# Antibody Fv variants against a plasmid stabilization system protein

The target was a plasmid stabilization system protein from Hyphomicrobiales.

Target sequence: MKLVFDDQALADIENIFRWISQDNAAAAKAVVDRLLGSIELLISFPLIGRVGRESGTFEWVVPRLPYIVVYEIHQHADQVLITAVFHGAQDRSRDTEDSE

Starting Fv, numbered sequentially along each chain: VH: QVQLVQSGAEVKKPGSSVKVSCKASGGTLRNLLINWVRQAPGQGLEWMGGINLIYGIANYAQKFQGRVTITADKSTSTAYMELSSLRSEDTAVYYCARLTNDEETGGVLMDVWGQGTTVTVSS VL: QSVLTQPPSASGTPGQRVTISCSGSSSLMNNGLLNWYQQLPGTAPKLLIYDDDYRPSGVPDRFSGSKSGTSASLAISGLQSEDEADYYCAALSGSSDGVVFGGGIKLTVL

Co-folded model of the target and the binder:
């Protein structure tokens, strides 16, 4: 399969880079390089993620980083579409059972 | 708890094919990834490919591309691995294993293994 | 092609601490998580350590894992005769290699 990045996912990654880069540009590059390298696992293992909160999506916790990758599997196009990247604590707090 | 039970040993002639089954039981069908790993006598472990039992999406190691076919029967929670054009060097024990993700750490691991299926290729 | 390298063998005596090594490229060791499998003679592999240093439920705490840079170690303290087995490190690759196993190390308990 091929990896494709949605405009929102690219913006999310750029925002991660900018946020860290305010303190340390080398650390920002290292985090983004590791994030992108870990996302490549979805080429061979597109189904390691859980079923996502939004219909038709999957979510995968990036090892050793605080990020969750949201993606879609498009079998017809032989591609994995990366649609967003979140900080894990923020995404989970929006869906708590007691918030209704 | 998930258990994986494989089909019995096979003796095959060169040029034929073999189809090994791996039945999953005792767990949820949600995101069940079955991977195939073989081990020739006195040799190490070698990944062949895998499949999701629910979605039927398979992936293959480059070495086996074109000779291996991995399929799933969702109704029986069974994965199948078929290896064609058998050679003597395909003599090995073939394992299935569940590949899963630790949702807290993001870790990816093979935590449940089948008992293995011995395939012997001889003339 | 992605490769994990292990020495072919190691030995120890009961009660000793032994360390089993594994090395690979930075892309393989840093982007994926390293797992360890134990294979007793005539049996299927068993997950021993995952995510570099996590121990599954039911694995004794005398087994521990660590990783630094491109090198990883499995440590076994209080060595027992039943620890005589083959030990494999493994990592996931984003390339067509998929799951990469080390060559395995035969541990002999004398």
């Amino acid at each position: 399969m091929k990896l494709v990045f949605d405009d929102q996912a690219l913006a999310d990654i750029e925002n991660i880079f900018r946020w860290i880069s305010q303190d340390n540009a080398a650390a920002a590059k290292a985090v983004v390089d590791r994030l992108l390298g870990s996302i490549e696992l979805l080429i061979s293992f597109p189904l390691i993620g859980r079923v996502g909160r939004e219909s038709g999506t999957f979510e995968w916790v990036v090892p050793r980083l605080p990020y969750i990758v949201v993606y879609e599997i498009h079998q017809h196009a032989d591609q994995v579409l990366i649609t967003a990247v979140f900080h894990g604590a923020q995404d989970r707090s929006r869906d708590t059972e007691d918030s209704e | 708890q998930v258990q994986l039970v494989q089909s019995g040993a096979e003796v095959k002639k060169p040029g034929s094919s073999v189809k090994v089954s791996c039945k999953a039981s005792g767990g949820t069908l949600r995101n069940l990834l079955i991977n195939w790993v073989r081990q020739a006598p006195g040799q190490g472990l070698e990944w062949m490919g895998g499949i999701n039992l629910i979605y039927g999406i398979a992936n293959y190691a480059q070495k086996f591309q074109g000779r291996v076919t991995i399929t799933a029967d969702k109704s029986t929670s069974t994965a199948y691995m078929e290896l064609s054009s058998l050679r003597s060097e395909d003599t090995a024990v073939y394992y299935c294993a569940r590949l899963t993700n630790d949702e807290e750490t993001g870790g990816v691991l093979m935590d449940v293994w089948g008992q293995g299926t011995t395939v012997t290729v001889s003339s | 092609q992605s490769v994990l390298t292990q020495p072919p063998s190691a030995s120890g005596t009961p009660g000793q601490r032994v360390t089993i090594s594994c090395s690979g490229s930075s892309s393989l060791m840093n982007n994926g998580l390293l797992n360890w499998y134990q294979q007793l003679p005539g049996t299927a592999p068993k997950l021993l350590i995952y995510d570099d240093d996590y121990r599954p439920s039911g694995v004794p705490d005398r087994f521990s894992g660590s990783k630094s840079g491109t090198s990883a170690s499995l440590a076994i303290s209080g060595l027992q005769s039943e620890d005589e087995a083959d030990y494999y490190c493994a990592a996931l690759s984003g390339s067509s290699d998929g799951v990469v196993f080390g060559g395995g190390i035969k541990l002999t308990v004398l």

All structures and binding effects described here were computed, and none was measured.

## The third loops and the heavy chain at target Leu47

The first mutant combined H:G106M and L:S93V (H: and L: mark the heavy and light chains; unprefixed residues are the target's). H:Gly106 had grazed Trp60, Val61 and Pro63, while L:Ser93 had brushed Leu41, Ser44 and Phe45. Predicted binding was weaker, so the starting design remained the baseline. H:Met106 rested against Val61, the L:Val93 backbone hydrogen-bonded to Ser44, and H:Leu99 reached Ile48. These gains did not explain the loss, though the heavy loop may need glycine's flexibility.

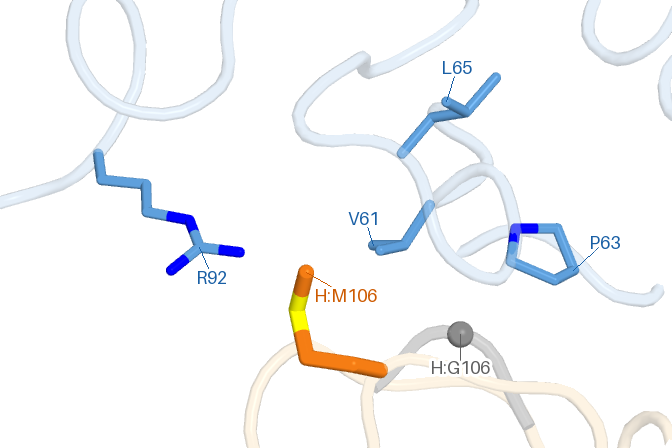
H:G106M is shown with the old side chain in gray, the new one in orange, and target Val61, Pro63, Leu65 and Arg92 in blue. Each close-up shows one of several predicted models, with close polar atoms joined by dashes; the text goes by what most predictions agree on, which may be fewer bonds.

H:Y55R and H:I57T changed CDR-H2, where the tyrosine had lain against Leu47 and Phe58, and the isoleucine against Leu47 and Gln75. Predicted binding was about the same, and neither mutation was kept. H:Arg55 held only Leu47, H:Thr57 made faint contact, and H:Leu33 lost Ile48. The contacts did not reveal why thinner packing was tolerated.

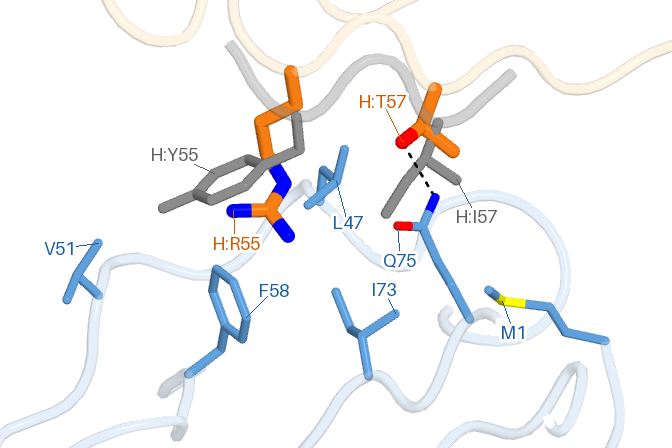
H:Y55R and H:I57T are shown with target Leu47, Phe58, Ile73 and Gln75.

Next came H:L33F and L:N31Q, replacing a leucine that had covered Leu47 and Ile48 and an asparagine that had met Gly37. The pair left predicted binding essentially unchanged, and the baseline stood. H:Phe33 gave up the leucine's contacts and only skimmed Phe45, while L:Gln31 hydrogen-bonded to Ser38 and, through its backbone, to Arg34. A polar gain may have offset a packing loss.

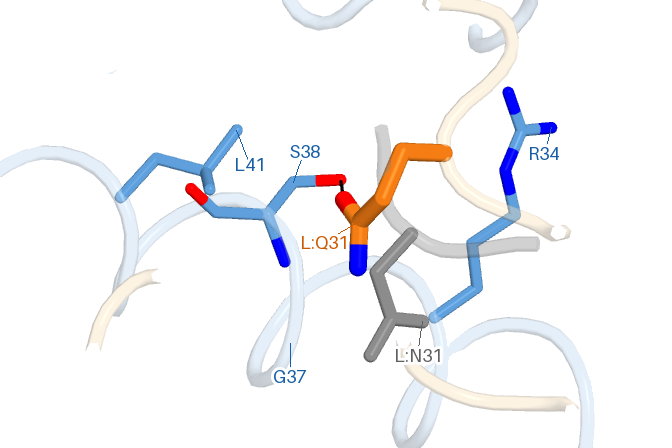
L:N31Q is shown with target Arg34, Gly37, Ser38 and Leu41.

## The target's Trp60 strand and Arg64 loop

In the mutant carrying H:N101Q and L:S93T, both original residues had been marginal: the CDR-H3 asparagine near Ile48 and Trp60, the CDR-L3 serine near Leu41, Ser44 and Phe45. The mutations were predicted to strengthen binding, and both entered the baseline. H:Gln101 lay across Trp60 and Val61 and hydrogen-bonded to the Val61 backbone. Nearby, H:Leu99 gained Ile48 and H:Val108 gained Trp60, while L:Thr93 stayed peripheral. Glutamine's extra methylene probably brought its amide within reach of the strand, although neither mutation was tested alone.

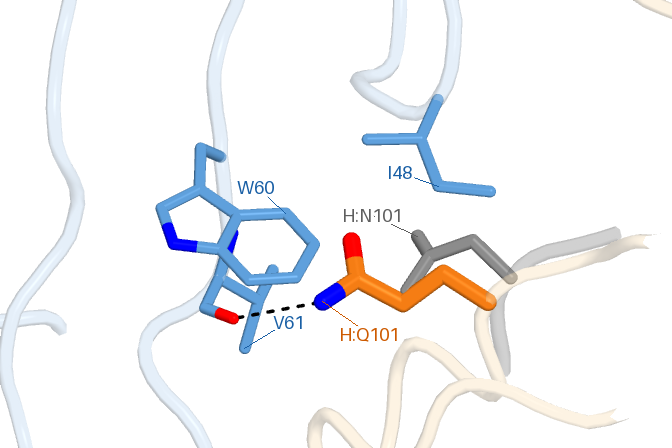
H:N101Q is shown with target Ile48, Trp60 and Val61.

H:G106V and L:D51Q followed. The glycine had sat loosely by Trp60, Val61 and Pro63; the aspartate had engaged Arg64 through packing, a backbone hydrogen bond and a salt bridge. Binding was predicted to weaken, and the mutant was dropped. L:Gln51 added Pro63 and stayed on Arg64, but a neutral amide cannot form a salt bridge. H:Val106 took over the packing against Val61 from H:Gln101, and H:Glu103 lost its salt bridge to Arg50. Lost charge pairing, crowding in CDR-H3, or both could have been responsible.

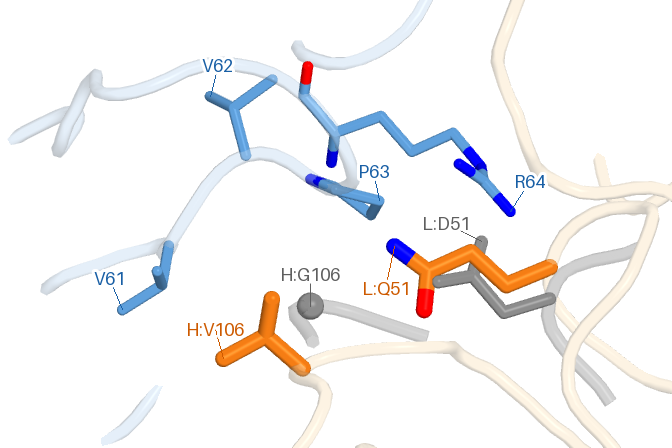
L:D51Q and H:G106V are shown with target Val61, Val62, Pro63 and Arg64.

## The target surface from Ser44 to Ile48

H:Y55M replaced the ring lying against Leu47 and Phe58, and L:S95G replaced a serine whose backbone had hydrogen-bonded to Ser44. This mutant had weaker predicted binding and was set aside. L:Gly95 preserved the bond, while H:Met55 kept Leu47 but traded Phe58 for Ile73 and Gln75. Methionine may have fitted less well than a flat ring, or glycine may have loosened CDR-L3.

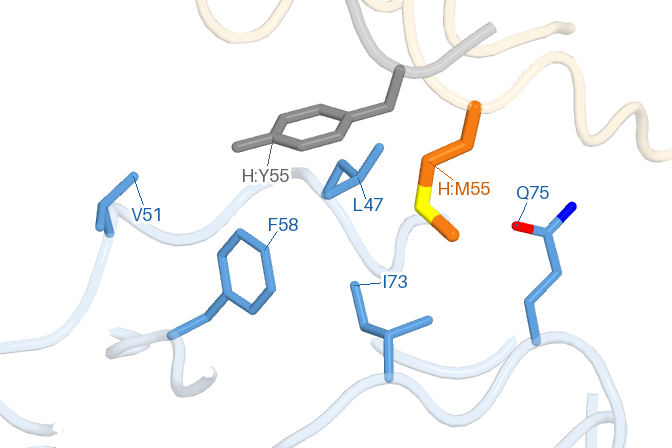
H:Y55M is shown with target Leu47, Phe58, Ile73 and Gln75.

H:L33N and H:T100R altered the leucine covering Leu47 and Ile48 and a threonine at the edge of Ile48. Predicted binding was stronger, making this mutant the baseline. H:Asn33 exchanged hydrophobic contact for a hydrogen bond to the Leu47 backbone. H:Arg100 still only grazed Ile48, but H:Glu103 settled against Arg50. Pairing with an exposed backbone group may have helped, as may an indirect effect of the arginine on CDR-H3; the two could not be separated.

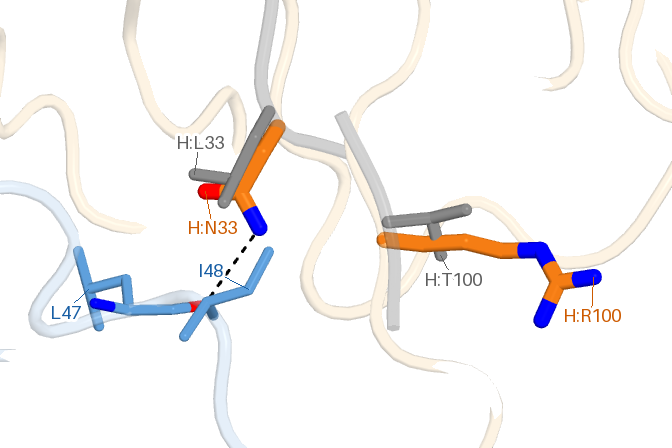
H:L33N and H:T100R are shown with target Leu47 and Ile48.

H:N59H and L:G94T both changed partners of Ser44: the asparagine had hydrogen-bonded to its backbone, and the glycine had bonded to it through its own. Together they were predicted to weaken binding and were not retained. H:His59 kept its bond and met Phe45, but framework H:Trp47 lost that ring. L:Thr94 leaned on Glu40 and Leu41 without the Ser44 bond. The larger side chains possibly disturbed an already close fit.

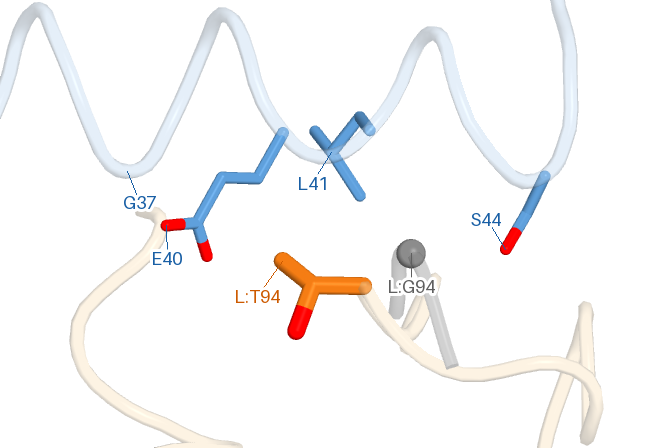
L:G94T is shown with target Gly37, Glu40, Leu41 and Ser44.

The single mutation L:L92I changed a CDR-L3 leucine that had pressed against Phe45. It was predicted to strengthen binding and joined the baseline. L:Ile92 remained on Phe45, and L:Tyr54 in CDR-L2 gained contact with Arg64. Here the credit belonged to one mutation, though the mechanism was uncertain. Branching closer to the backbone may have steadied the loop or adjusted how the light chain sat.

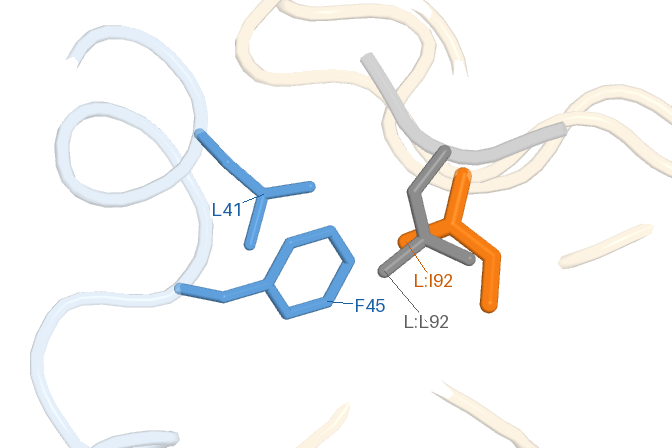
L:L92I is shown with target Leu41 and Phe45.

## Around target Phe58, Arg50 and Arg64

H:Y55L and L:Y54D replaced the heavy-chain tyrosine on Leu47 and Phe58 and the light-chain tyrosine on Arg64. Predicted binding was far weaker, and the baseline stayed. H:Leu55 retained only Leu47, and L:Asp54 had no lasting contact with the target, although L:Asp52 formed a salt bridge to Arg64. The new charge pair apparently could not make up for removing aromatic surface from both chains.

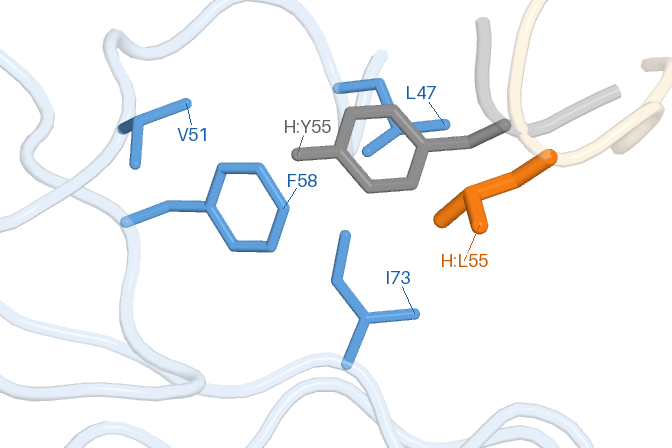
H:Y55L is shown with target Leu47, Val51, Phe58 and Ile73.

H:E103Y came with L:L33I. The glutamate had lain along Arg50 in a salt bridge, and the leucine had touched Leu41 and Pro63. Predicted binding hardly moved, so neither was adopted. H:Tyr103 rested against Arg50 and Asp95, while L:Ile33 kept only Leu41. The ring's packing may have compensated for the missing salt bridge.

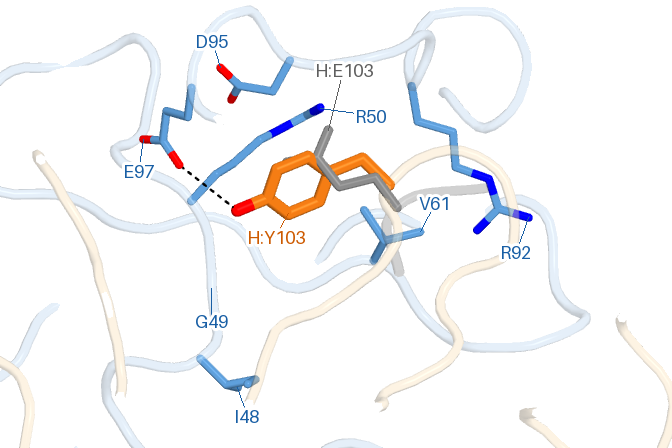
H:E103Y is shown with target Arg50, Arg92, Asp95 and Glu97.

H:N31L and H:Y55I replaced an asparagine hydrogen-bonded to the Gly49 backbone and the tyrosine on Leu47 and Phe58. The result was weaker predicted binding, and both were discarded. H:Leu31 reached Val51 and Phe58, but its side chain could not supply the hydrogen bond; H:Ile55 touched Leu47 alone. The new hydrophobic contact seemed a poor exchange for the amide and the ring.

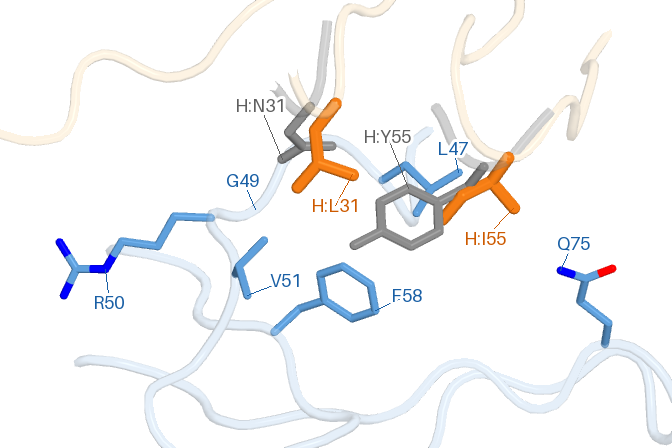
H:N31L and H:Y55I are shown with target Leu47, Gly49, Val51 and Phe58.

## The heavy loops and their light-chain neighbors

H:N52T and H:G106H changed an asparagine resting on Leu47 and the glycine beside Trp60, Val61 and Pro63. They were predicted to weaken binding, leaving the baseline in place. H:Thr52 kept Leu47 and H:His106 met Val61, while H:Gln101 gained Ile48 and L:Asn31 gained Gly37. However, H:Asn31 and H:Asn33 lost their bonds to the target backbone, and H:Tyr55 lost Phe58. Bulk at H:106 may have shifted the heavy loops, but every replacement there came with another mutation.

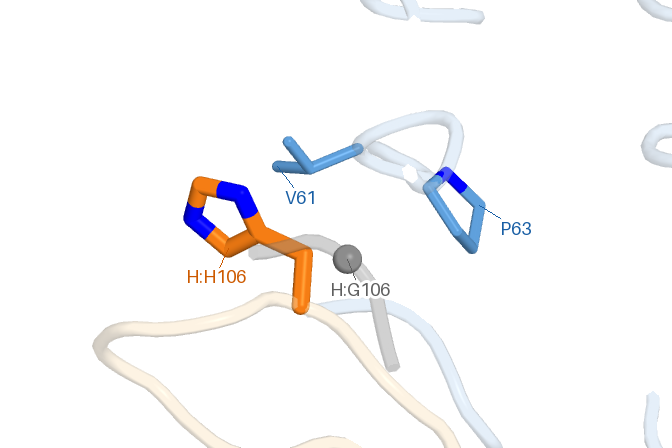
H:G106H is shown with target Val61 and Pro63.

H:R30N and L:S95N involved an arginine with no persistent target contact and the serine whose backbone had bonded to Ser44. Predicted binding was similar to the baseline's, and the pair was not carried forward. H:Asn30 was equally uninvolved, and L:Asn95 preserved the bond, suggesting that neither side chain mattered much.

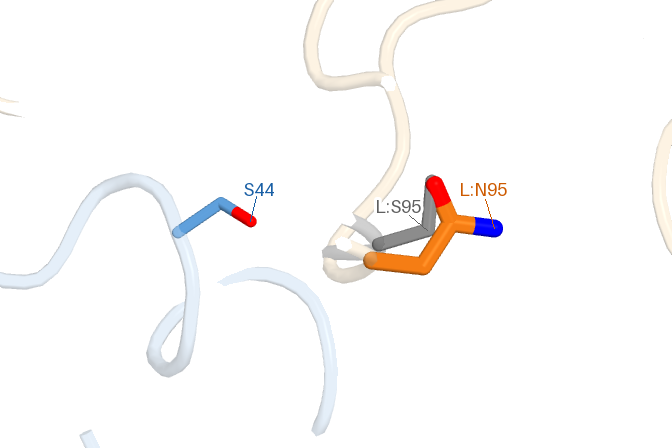
L:S95N is shown with target Ser44.

H:Y55F removed the hydroxyl from the ring on Leu47 and Phe58, and L:D52G removed an aspartate at the fringe of Arg64. No clear change in binding was predicted, so the baseline was kept. H:Phe55 maintained the tyrosine's contacts, and L:Gly52 remained marginal. Both the hydroxyl and this carboxylate appeared dispensable.

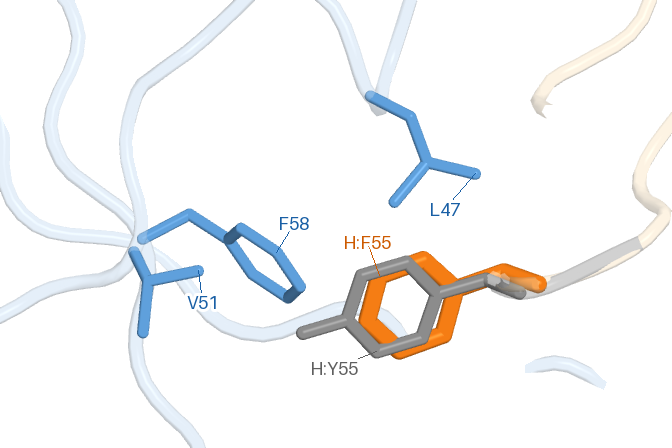
H:Y55F is shown with target Leu47, Val51 and Phe58.

## The whole interface

The best design carried H:L33N, H:T100R, H:N101Q, L:L92I and L:S93T. Its predicted binding was far stronger than the starting design's, and its interface was modelled with confidence.

Final Fv: VH: QVQLVQSGAEVKKPGSSVKVSCKASGGTLRNLNINWVRQAPGQGLEWMGGINLIYGIANYAQKFQGRVTITADKSTSTAYMELSSLRSEDTAVYYCARLRQDEETGGVLMDVWGQGTTVTVSS VL: QSVLTQPPSASGTPGQRVTISCSGSSSLMNNGLLNWYQQLPGTAPKLLIYDDDYRPSGVPDRFSGSKSGTSASLAISGLQSEDEADYYCAAITGSSDGVVFGGGIKLTVL

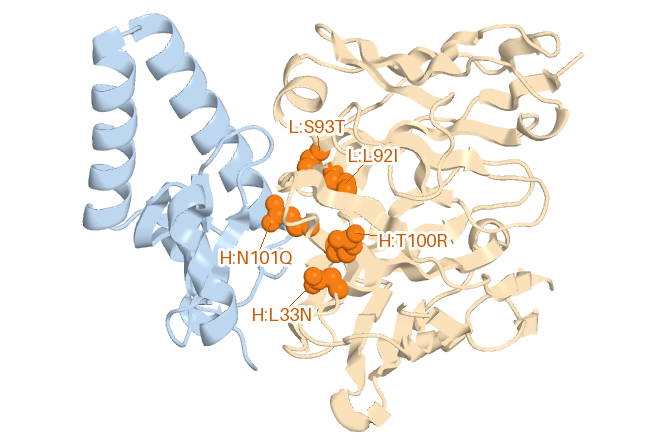
The final complex is shown with the target in pale blue, the binder in pale orange, and side chains that differ from the start as orange spheres.

The predictions favored hydrophobic cover over Phe45, Leu47 and Ile48, supplied by H:Trp47, H:Tyr55, H:Ile57, H:Leu99, H:Val108 and L:Ile92, where isoleucine outperformed leucine. Around that core, they favored amides that reached the target backbone: H:Asn31 at Gly49, H:Asn33 at Leu47, H:Asn59 at Ser44 and H:Gln101 at Val61. Arg64 was best served by the acids L:Asp51 and L:Asp53 together with L:Tyr54, while Arg50 accepted glutamate or tyrosine at H:103.

At H:55, the predictions favored a flat group: tyrosine, phenylalanine or even arginine, whose tolerance suggested that Phe58 contact was not essential. The changes to avoid, all inferred from paired mutations, were methionine, leucine or isoleucine at H:55, larger residues at H:Gly106 or L:Gly94, and loss of the H:Asn31 amide, the L:Asp51 charge or the L:Tyr54 ring. Extra contact alone did not reliably strengthen predicted binding.